# Designing a nanobody against a Clostridium PrcB family protein

The target is a protease complex subunit PrcB family protein from Clostridium.

Target sequence: MKVCGGWTIQEPVSKENKKVLGIALKGFVGSTFEPIVVATQVVNGVNYVFIAKSTTVTLPPKTGLVKIYVSATPSGTEPKLVNIETIV

Starting nanobody, numbered sequentially along the chain: EVQLVESGGGLVQPGGSLRLSCAASGRTSGIAAIGWFRQAPGQEREFVALITWYGGSTDYSDSAKGRFTISRDNAKNTVYLQMNSLKPEDTGVYFCAAQGILSPDWDYWGQGTQVTVSS

Structure prediction before any mutation:
């Protein structure tokens, strides 16, 4: 576990944080994601940056590497997807 | 802040091999990925390969697949690009770059190393 600018690195991603990602991606279509590592920052809630392998649901499927930004508020609302971006 | 230094460029015959190195120093714990990019004269810089800093997952351009292998030596904070079956179209300046976990951009770049594949 590492701290960099108030961020903690978790590799591999815990079962708990895989559930966070699953909730944030609820209803997302077009790709599936396998998380590799997550950076977390405890603020008033929690900010997340997942690095993940992506696979499109196309034929043929295409794979890639993405960052998935997720934010949880302190009020206990479910984690929200903020953005997905390709690393390349 | 991250500093990157490339080495290993040179002149090689078609069909030959070359290994590039990218030594990373500074605040390396914040790196998400190291990538190799190349630029031929008059061309835009193009992606070649990347490796995630944590987990070691790789991705390659279509032109690199099957010929190039990116790897990392964790003990030395050094990323390598093994280039096999080189072709004249692989000629160019090769740069390593780093993308931080918190940034969408490739913010840190090395100076570049020249690779020339002569026919």
């Amino acid at each position: 576990m590492k701290v960099c600018g108030g961020w903690t690195i978790q590799e591999p991603v815990s079962k708990e944080n895989k559930k966070v990602l699953g909730i944030a991606l609820k209803g997302f279509v077009g790709s599936t994601f396998e998380p590799i590592v997550v950076a977390t920052q405890v603020v008033n809630g929690v900010n997340y940056v997942f690095i993940a392998k992506s696979t499109t649901v196309t034929l043929p499927p295409k794979t890639g590497l993405v960052k998935i930004y997720v934010s949880a508020t302190p009020s206990g609302t479910e984690p929200k997807l903020v953005n997905i971006e390709t690393i390349v | 802040e991250v500093q990157l230094v490339e080495s290993g460029g040179g002149l090689v015959q078609p069909g030959g091999s070359l290994r590039l190195s990218c030594a990373a120093s500074g605040r390396t714990s914040g790196i998400a990925a190291i990538g190799w990019f190349r630029q031929a004269p008059g061309q835009e810089r193009e992606f070649v390969a990347l490796i995630t800093w944590y987990g070691g997952s790789t991705d390659y351009s279509d032109s690199a697949k099957g010929r190039f292998t990116i790897s990392r030596d964790n003990a030395k904070n050094t990323v390598y690009l093994q280039m096999n079956s080189l072709k004249p179209e692989d000629t160019g300046v090769y740069f390593c770059a780093a993308q931080g976990i918190l940034s969408p951009d490739w913010d840190y770049w090395g100076q570049g190393t020249q690779v020339t594949v002569s026919s």

All structures and binding outcomes here are computational predictions, not measurements.

Round 1. Ser103Tyr, in the nanobody's CDR3, gives a much poorer predicted binder. Ser103 makes a backbone hydrogen bond to target Lys67, whereas the variant has no reliably modelled binding position. Tyrosine offers the same backbone groups, so the likely difficulty is fitting its ring where the loop runs close to the target.

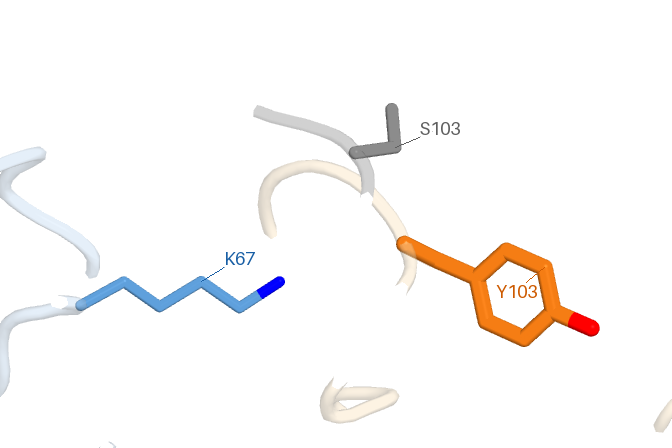
Ser103Tyr beside target Lys67, with the old side chain in gray, the new one in orange and the target in blue. Throughout, dashed lines are the polar contacts of just the one model drawn; the text follows the consensus of the predictions, so the two can differ.

Round 2. Gly55Ser, in CDR2, is predicted to be severely damaging. The glycine backbone hydrogen-bonds to target Glu11, but with serine the complex becomes uncertain. A hydroxyl-bearing side chain may suit this turn poorly, although the contacts do not establish a cause.

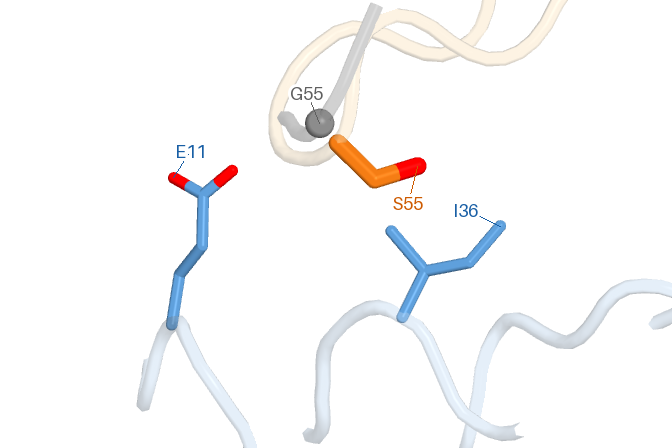
Gly55Ser, overlaid on the earlier design's pose, with target Glu11 and Ile36.

Round 3. With Leu50Lys/Ser57Arg/Ile101Gln/Ser103Leu, the modelled interface deteriorates. Originally, Leu50 and Ser57 rest against target Leu65, Leu50 also meets target Val88, and Ile101 touches target Val49. The backbones of Ile101 and Ser103 bond to target Lys67. The variant cannot be placed with confidence. Bringing charged and polar groups to nonpolar contacts is a plausible cost, but no single substitution can be blamed.

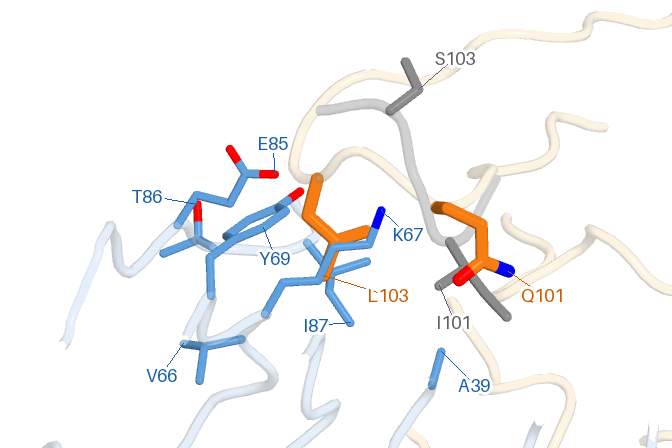
Ile101Gln/Ser103Leu, overlaid on the earlier pose, with target residues including Ala39, Lys67, Tyr69 and Ile87.

Round 4. Pro104Ile, in CDR3, is a poorer predicted binder. Isoleucine packs against target Glu85, which proline only grazes, but the nanobody shifts. Thr52 and Ser57 gain hydrogen bonds to target Glu11, while Leu50, Thr52 and Tyr54 lose their respective contacts with target Val88, Leu65 and Val37. The new bonds apparently fail to repay the lost hydrophobic packing.

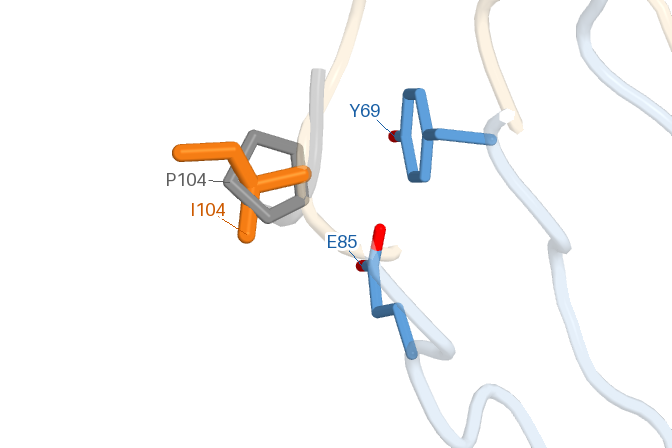
Pro104Ile with target Tyr69 and Glu85.

Round 5. Thr52Leu, in CDR2, is predicted to be advantageous and replaces the starting design as the running best. Threonine touches target Leu65; leucine keeps that contact and also reaches target Ile51. A longer, wholly nonpolar side chain probably covers these aliphatic residues better, with no hydroxyl to bury.

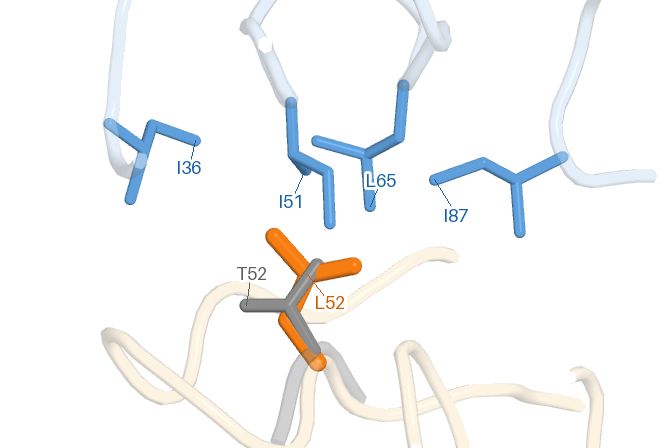
Thr52Leu with target Ile36, Ile51, Leu65 and Ile87.

Round 6. Ala33Arg, in CDR1, makes the modelled interface deteriorate sharply. Alanine lies just within reach of target Ile87, and with arginine no dependable arrangement emerges. A long, charged side chain probably lacks both room and a polar partner here.

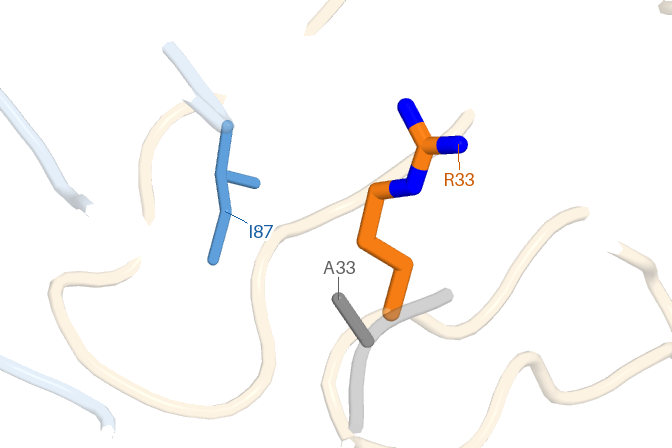
Ala33Arg beside target Ile87.

Round 7. Leu102Val, in CDR3, yields a better predicted binder and is carried forward with Leu52. Both side chains lie against target Trp7, but with valine the neighbouring Ile101 gains contact with target Ile51. The shorter, beta-branched residue may help the loop settle onto the target's hydrophobic strands.

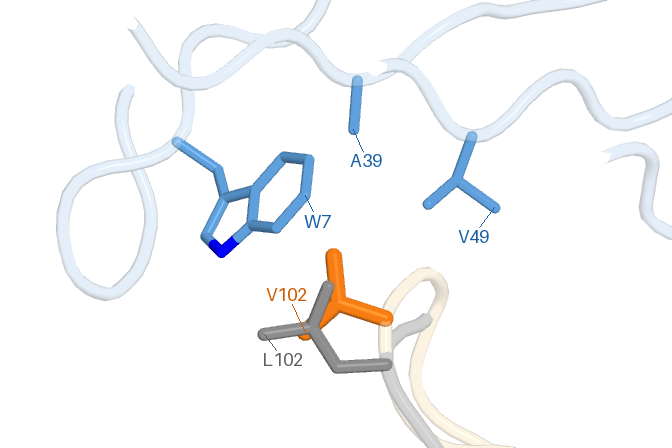
Leu102Val with target Trp7, Ala39 and Val49.

Round 8. Tyr54Trp/Thr58Glu/Gln99Leu/Gly100Gln is predicted to be highly damaging. Trp54 keeps target Ile9 but exchanges target Glu11 and Val37 for Lys2, and Glu58 finds no lasting partner. Gln100 preserves the backbone bond to target Lys67. Leu99 still packs there, but cannot reproduce glutamine's hydrogen bonds to target Lys67 and the Ile87 backbone. Their loss may contribute, as may rearranged CDR2 contacts around target Leu65.

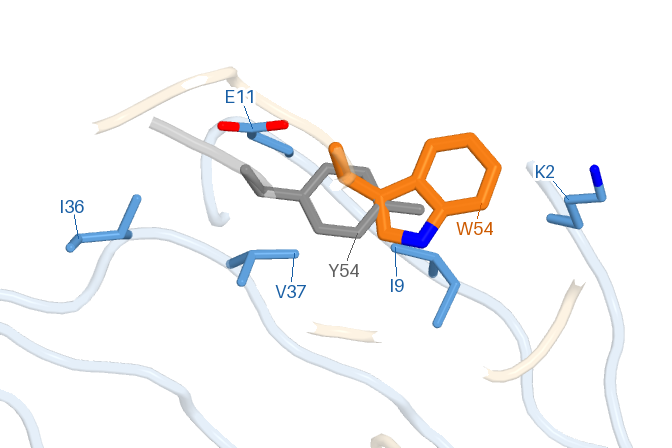
Tyr54Trp with target Lys2, Ile9, Glu11, Ile36 and Val37.

Round 9. Tyr54Phe/Ser57Asp/Gly100Asp/Trp106Tyr produces a poorer predicted binder. Phe54 and Asp100 retain their predecessors' contacts, and Asp57 adds a salt bridge to target Lys53. However, Trp106 both packs against target Ile87 and hydrogen-bonds to its backbone, whereas Tyr106 only rests on target Val88. Losing the indole's double role may outweigh the salt bridge, though these effects cannot be separated.

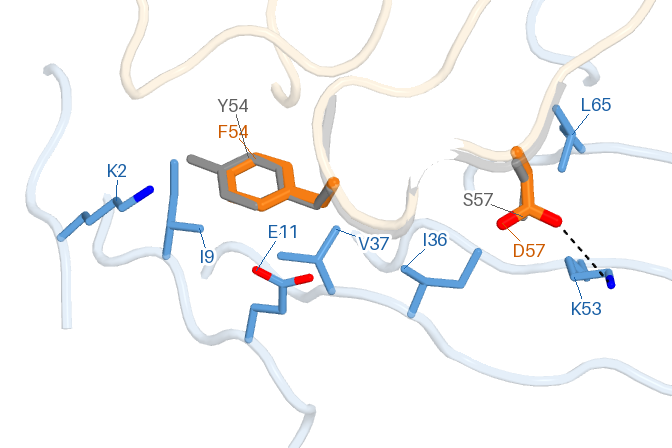
Tyr54Phe/Ser57Asp with target residues including Ile9, Glu11, Val37, Lys53 and Leu65.

Round 10. Under Ser29Arg/Leu50Pro/Tyr54Leu/Gly100Asp, the modelled interface deteriorates greatly. Arg29 gains a hydrogen bond to the backbone of target Lys2, and Asp100 keeps the bond to target Lys67. Against this, Pro50 loses target Val88, Leu54 loses target Glu11, and Gln99 no longer bonds to the backbone of target Ile87. Proline may also distort the strand entering CDR2, one of several possible causes.

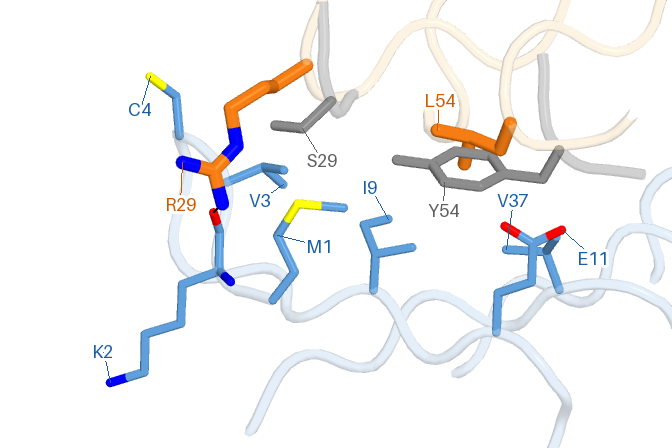
Ser29Arg/Tyr54Leu with target residues including Lys2, Ile9, Glu11 and Val37.

Round 11. Gly30Ala/Ile101Val/Val102Leu/Ser103Asn is a far poorer predicted binder. Ala30 stays peripheral, Leu102 still meets target Trp7, and the backbone bonds to target Lys67 survive. Val101, however, loses isoleucine's packing against target Ile9, Val49 and Ile51. That loss and the reversal of round 7 probably both matter, suggesting that the backbone bonds need nonpolar packing alongside them.

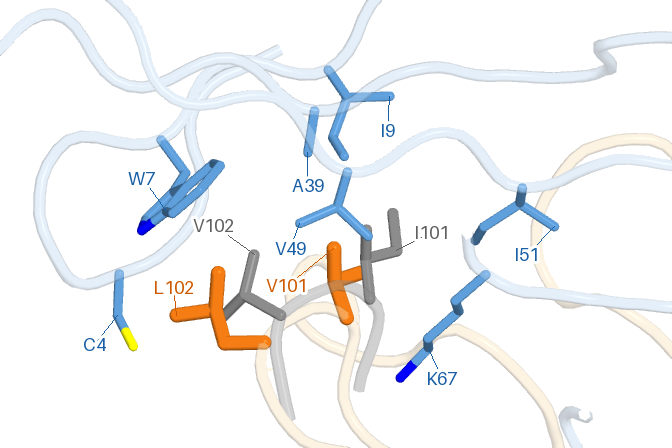
Ile101Val/Val102Leu with target residues including Trp7, Ile9, Val49, Ile51 and Lys67.

Round 12. Ala33Gln/Leu52Ala/Tyr54Leu/Ile101Leu is predicted to be very damaging. In the running best, Leu52, Tyr54 and Ile101 together cover target Ile9, Val37, Val49, Ile51 and Leu65. The variant shrinks or reshapes all three and puts a larger polar group near target Ile87. A poorer hydrophobic fit is plausible, but the complex is too uncertain to inspect.

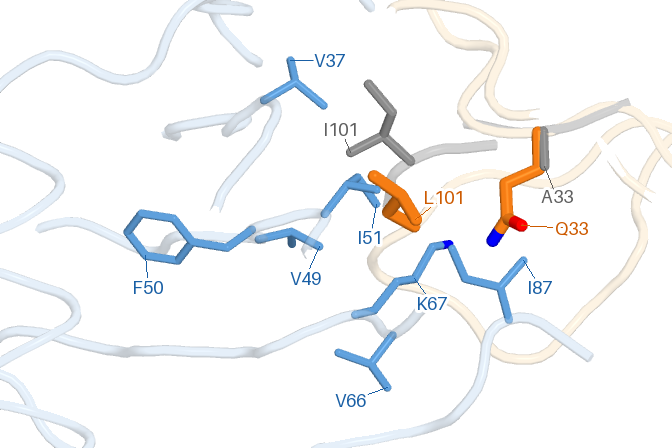
Ala33Gln/Ile101Leu, overlaid on the earlier pose, with target residues including Val37, Val49, Ile51 and Ile87.

Round 13. Ser29Met, in CDR1, is predicted to be tolerated, with no clear gain, and is not kept. Serine brushes target Lys2 and Ile9; methionine extends this faint contact to target Met1 and Val3, while Ile101 loses target Ile51. Such glancing contacts at the rim appear to count for little.

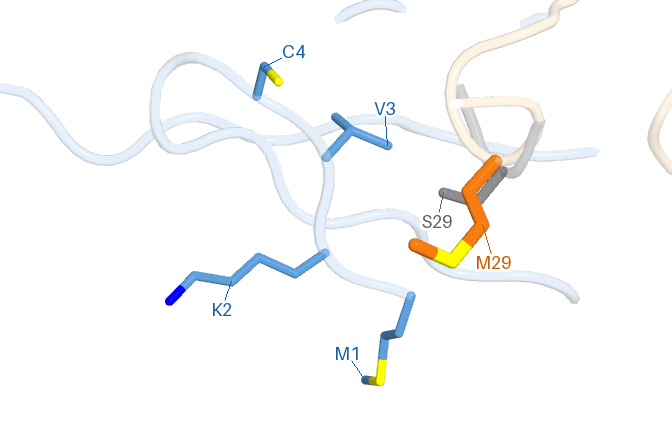
Ser29Met with target Met1, Lys2, Val3 and Cys4.

Round 14. Leu52Glu gives a much poorer predicted binder. Leucine sits against target Ile51 and Leu65, while the glutamate variant has no convincing bound position. Burying a carboxylate there would strip away its water without compensation, consistent with the preference for leucine over threonine.

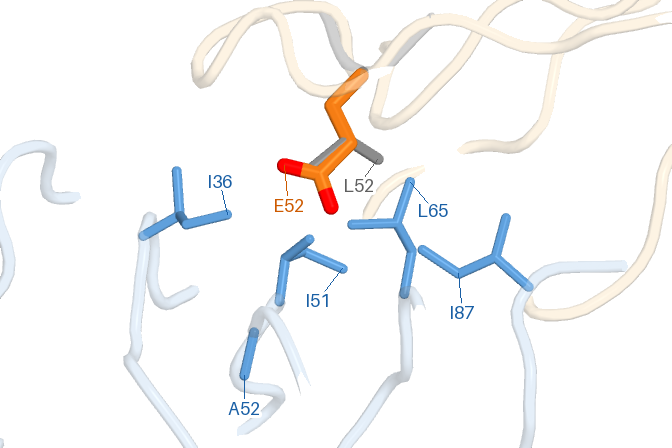
Leu52Glu, overlaid on the earlier pose, with target residues including Ile36, Ile51 and Leu65.

Round 15. With Ser29Met/Gly55Ala/Gly56Ser/Ile101Trp, the modelled interface improves, and all four substitutions enter the running best. Trp101 keeps the backbone bond to target Lys67 and the contacts with target Ile9, Val49 and Ile51, and spreads onto target Val37, Val38 and Ala39. Leu52 gains target Ile36. Met29 remains marginal, Ser56 has no steady partner, and Ala55 gives up the hydrogen bond to target Glu11. Tyr54 trades target Glu11 and Val37 for Met1, and Ser57 leaves target Leu65. The broad indole is the likeliest source of the gain, although it is not tested alone. Despite round 2, glycine at position 55 is dispensable in this setting.

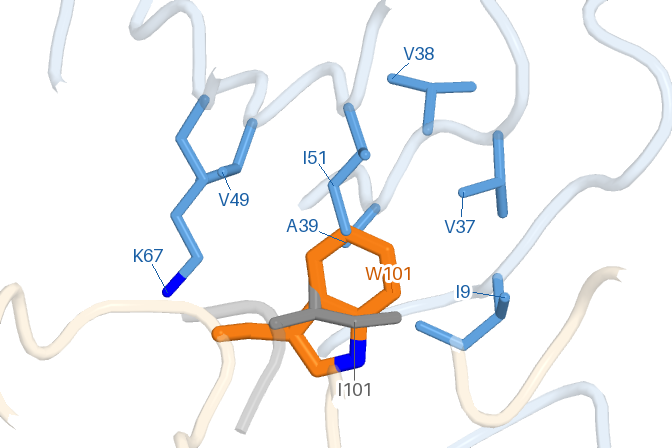
Ile101Trp with target Ile9, Val37, Val38, Ala39, Val49, Ile51 and Lys67.

Round 16. Tyr54Phe leaves the modelled interface about as good as before, so the running best keeps tyrosine. Phenylalanine stays against target Ile9 and loses target Met1. The hydroxyl seems to add little in this arrangement.

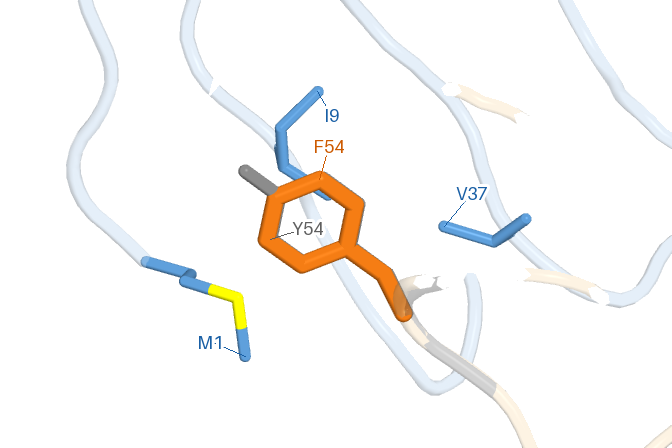
Tyr54Phe with target Met1, Ile9 and Val37.

Round 17. Gly30Lys, in CDR1, is predicted to be neutral and is not adopted. Glycine has no persistent partner, whereas lysine leans on target Cys4. A flexible side chain at the edge probably buries too little surface to matter.

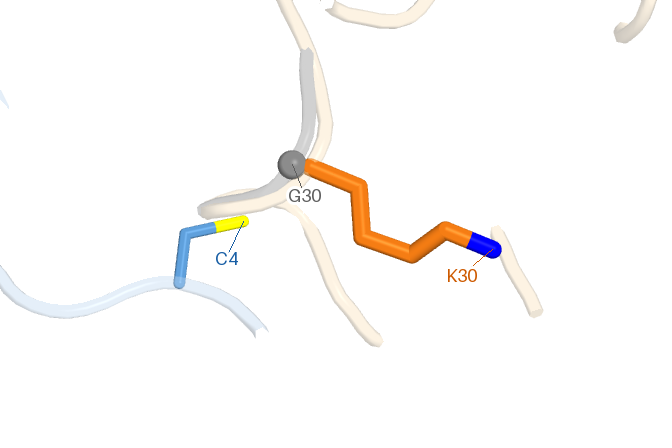
Gly30Lys beside target Cys4.

The best design overall comes from round 15 and carries Ser29Met/Thr52Leu/Gly55Ala/Gly56Ser/Ile101Trp/Leu102Val. It is a far better predicted binder than the starting nanobody, with a confidently modelled interface.

Final sequence: EVQLVESGGGLVQPGGSLRLSCAASGRTMGIAAIGWFRQAPGQEREFVALILWYASSTDYSDSAKGRFTISRDNAKNTVYLQMNSLKPEDTGVYFCAAQGWVSPDWDYWGQGTQVTVSS

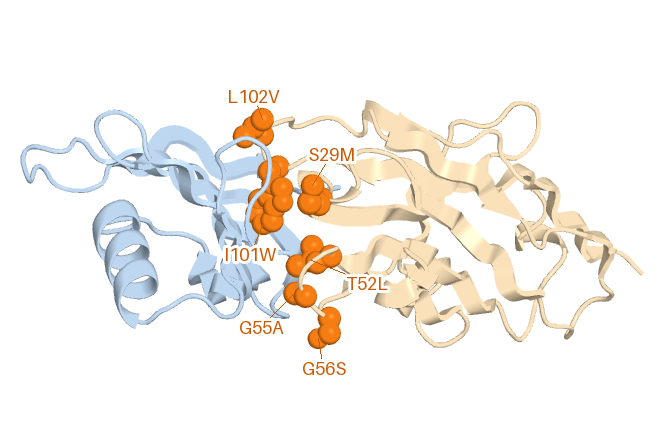
The final complex, with the target in pale blue, the nanobody in pale orange and side chains that differ from the start as orange spheres.

For this target, the predictions favor nonpolar side chains fitted to its hydrophobic strands. In the binder, that means a broad tryptophan at 101, a compact valine at 102 against target Trp7, and leucine at 52 over target Ile36, Ile51 and Leu65. Phe47 and Leu50 cover target Val88, and either tyrosine or phenylalanine serves at 54 against target Ile9. The favored designs also preserve a polar network: the backbones of binder residues 100, 101 and 103 bond to target Lys67, as does Gln99, while Gln99 and Trp106 bond to the backbone of target Ile87.

The predictions argue against glutamate at binder position 52, arginine at 33, tyrosine at 103, isoleucine at 104 and serine at 55, although alanine at 55 is accommodated in combination. Less directly, they discourage shrinking residue 101 or replacing Leu50, Gln99 or Trp106. Extra contacts from rim positions 29 and 30 bring little predicted benefit; the gains accompany fuller hydrophobic coverage with the bonds to target Lys67 and Ile87 left intact.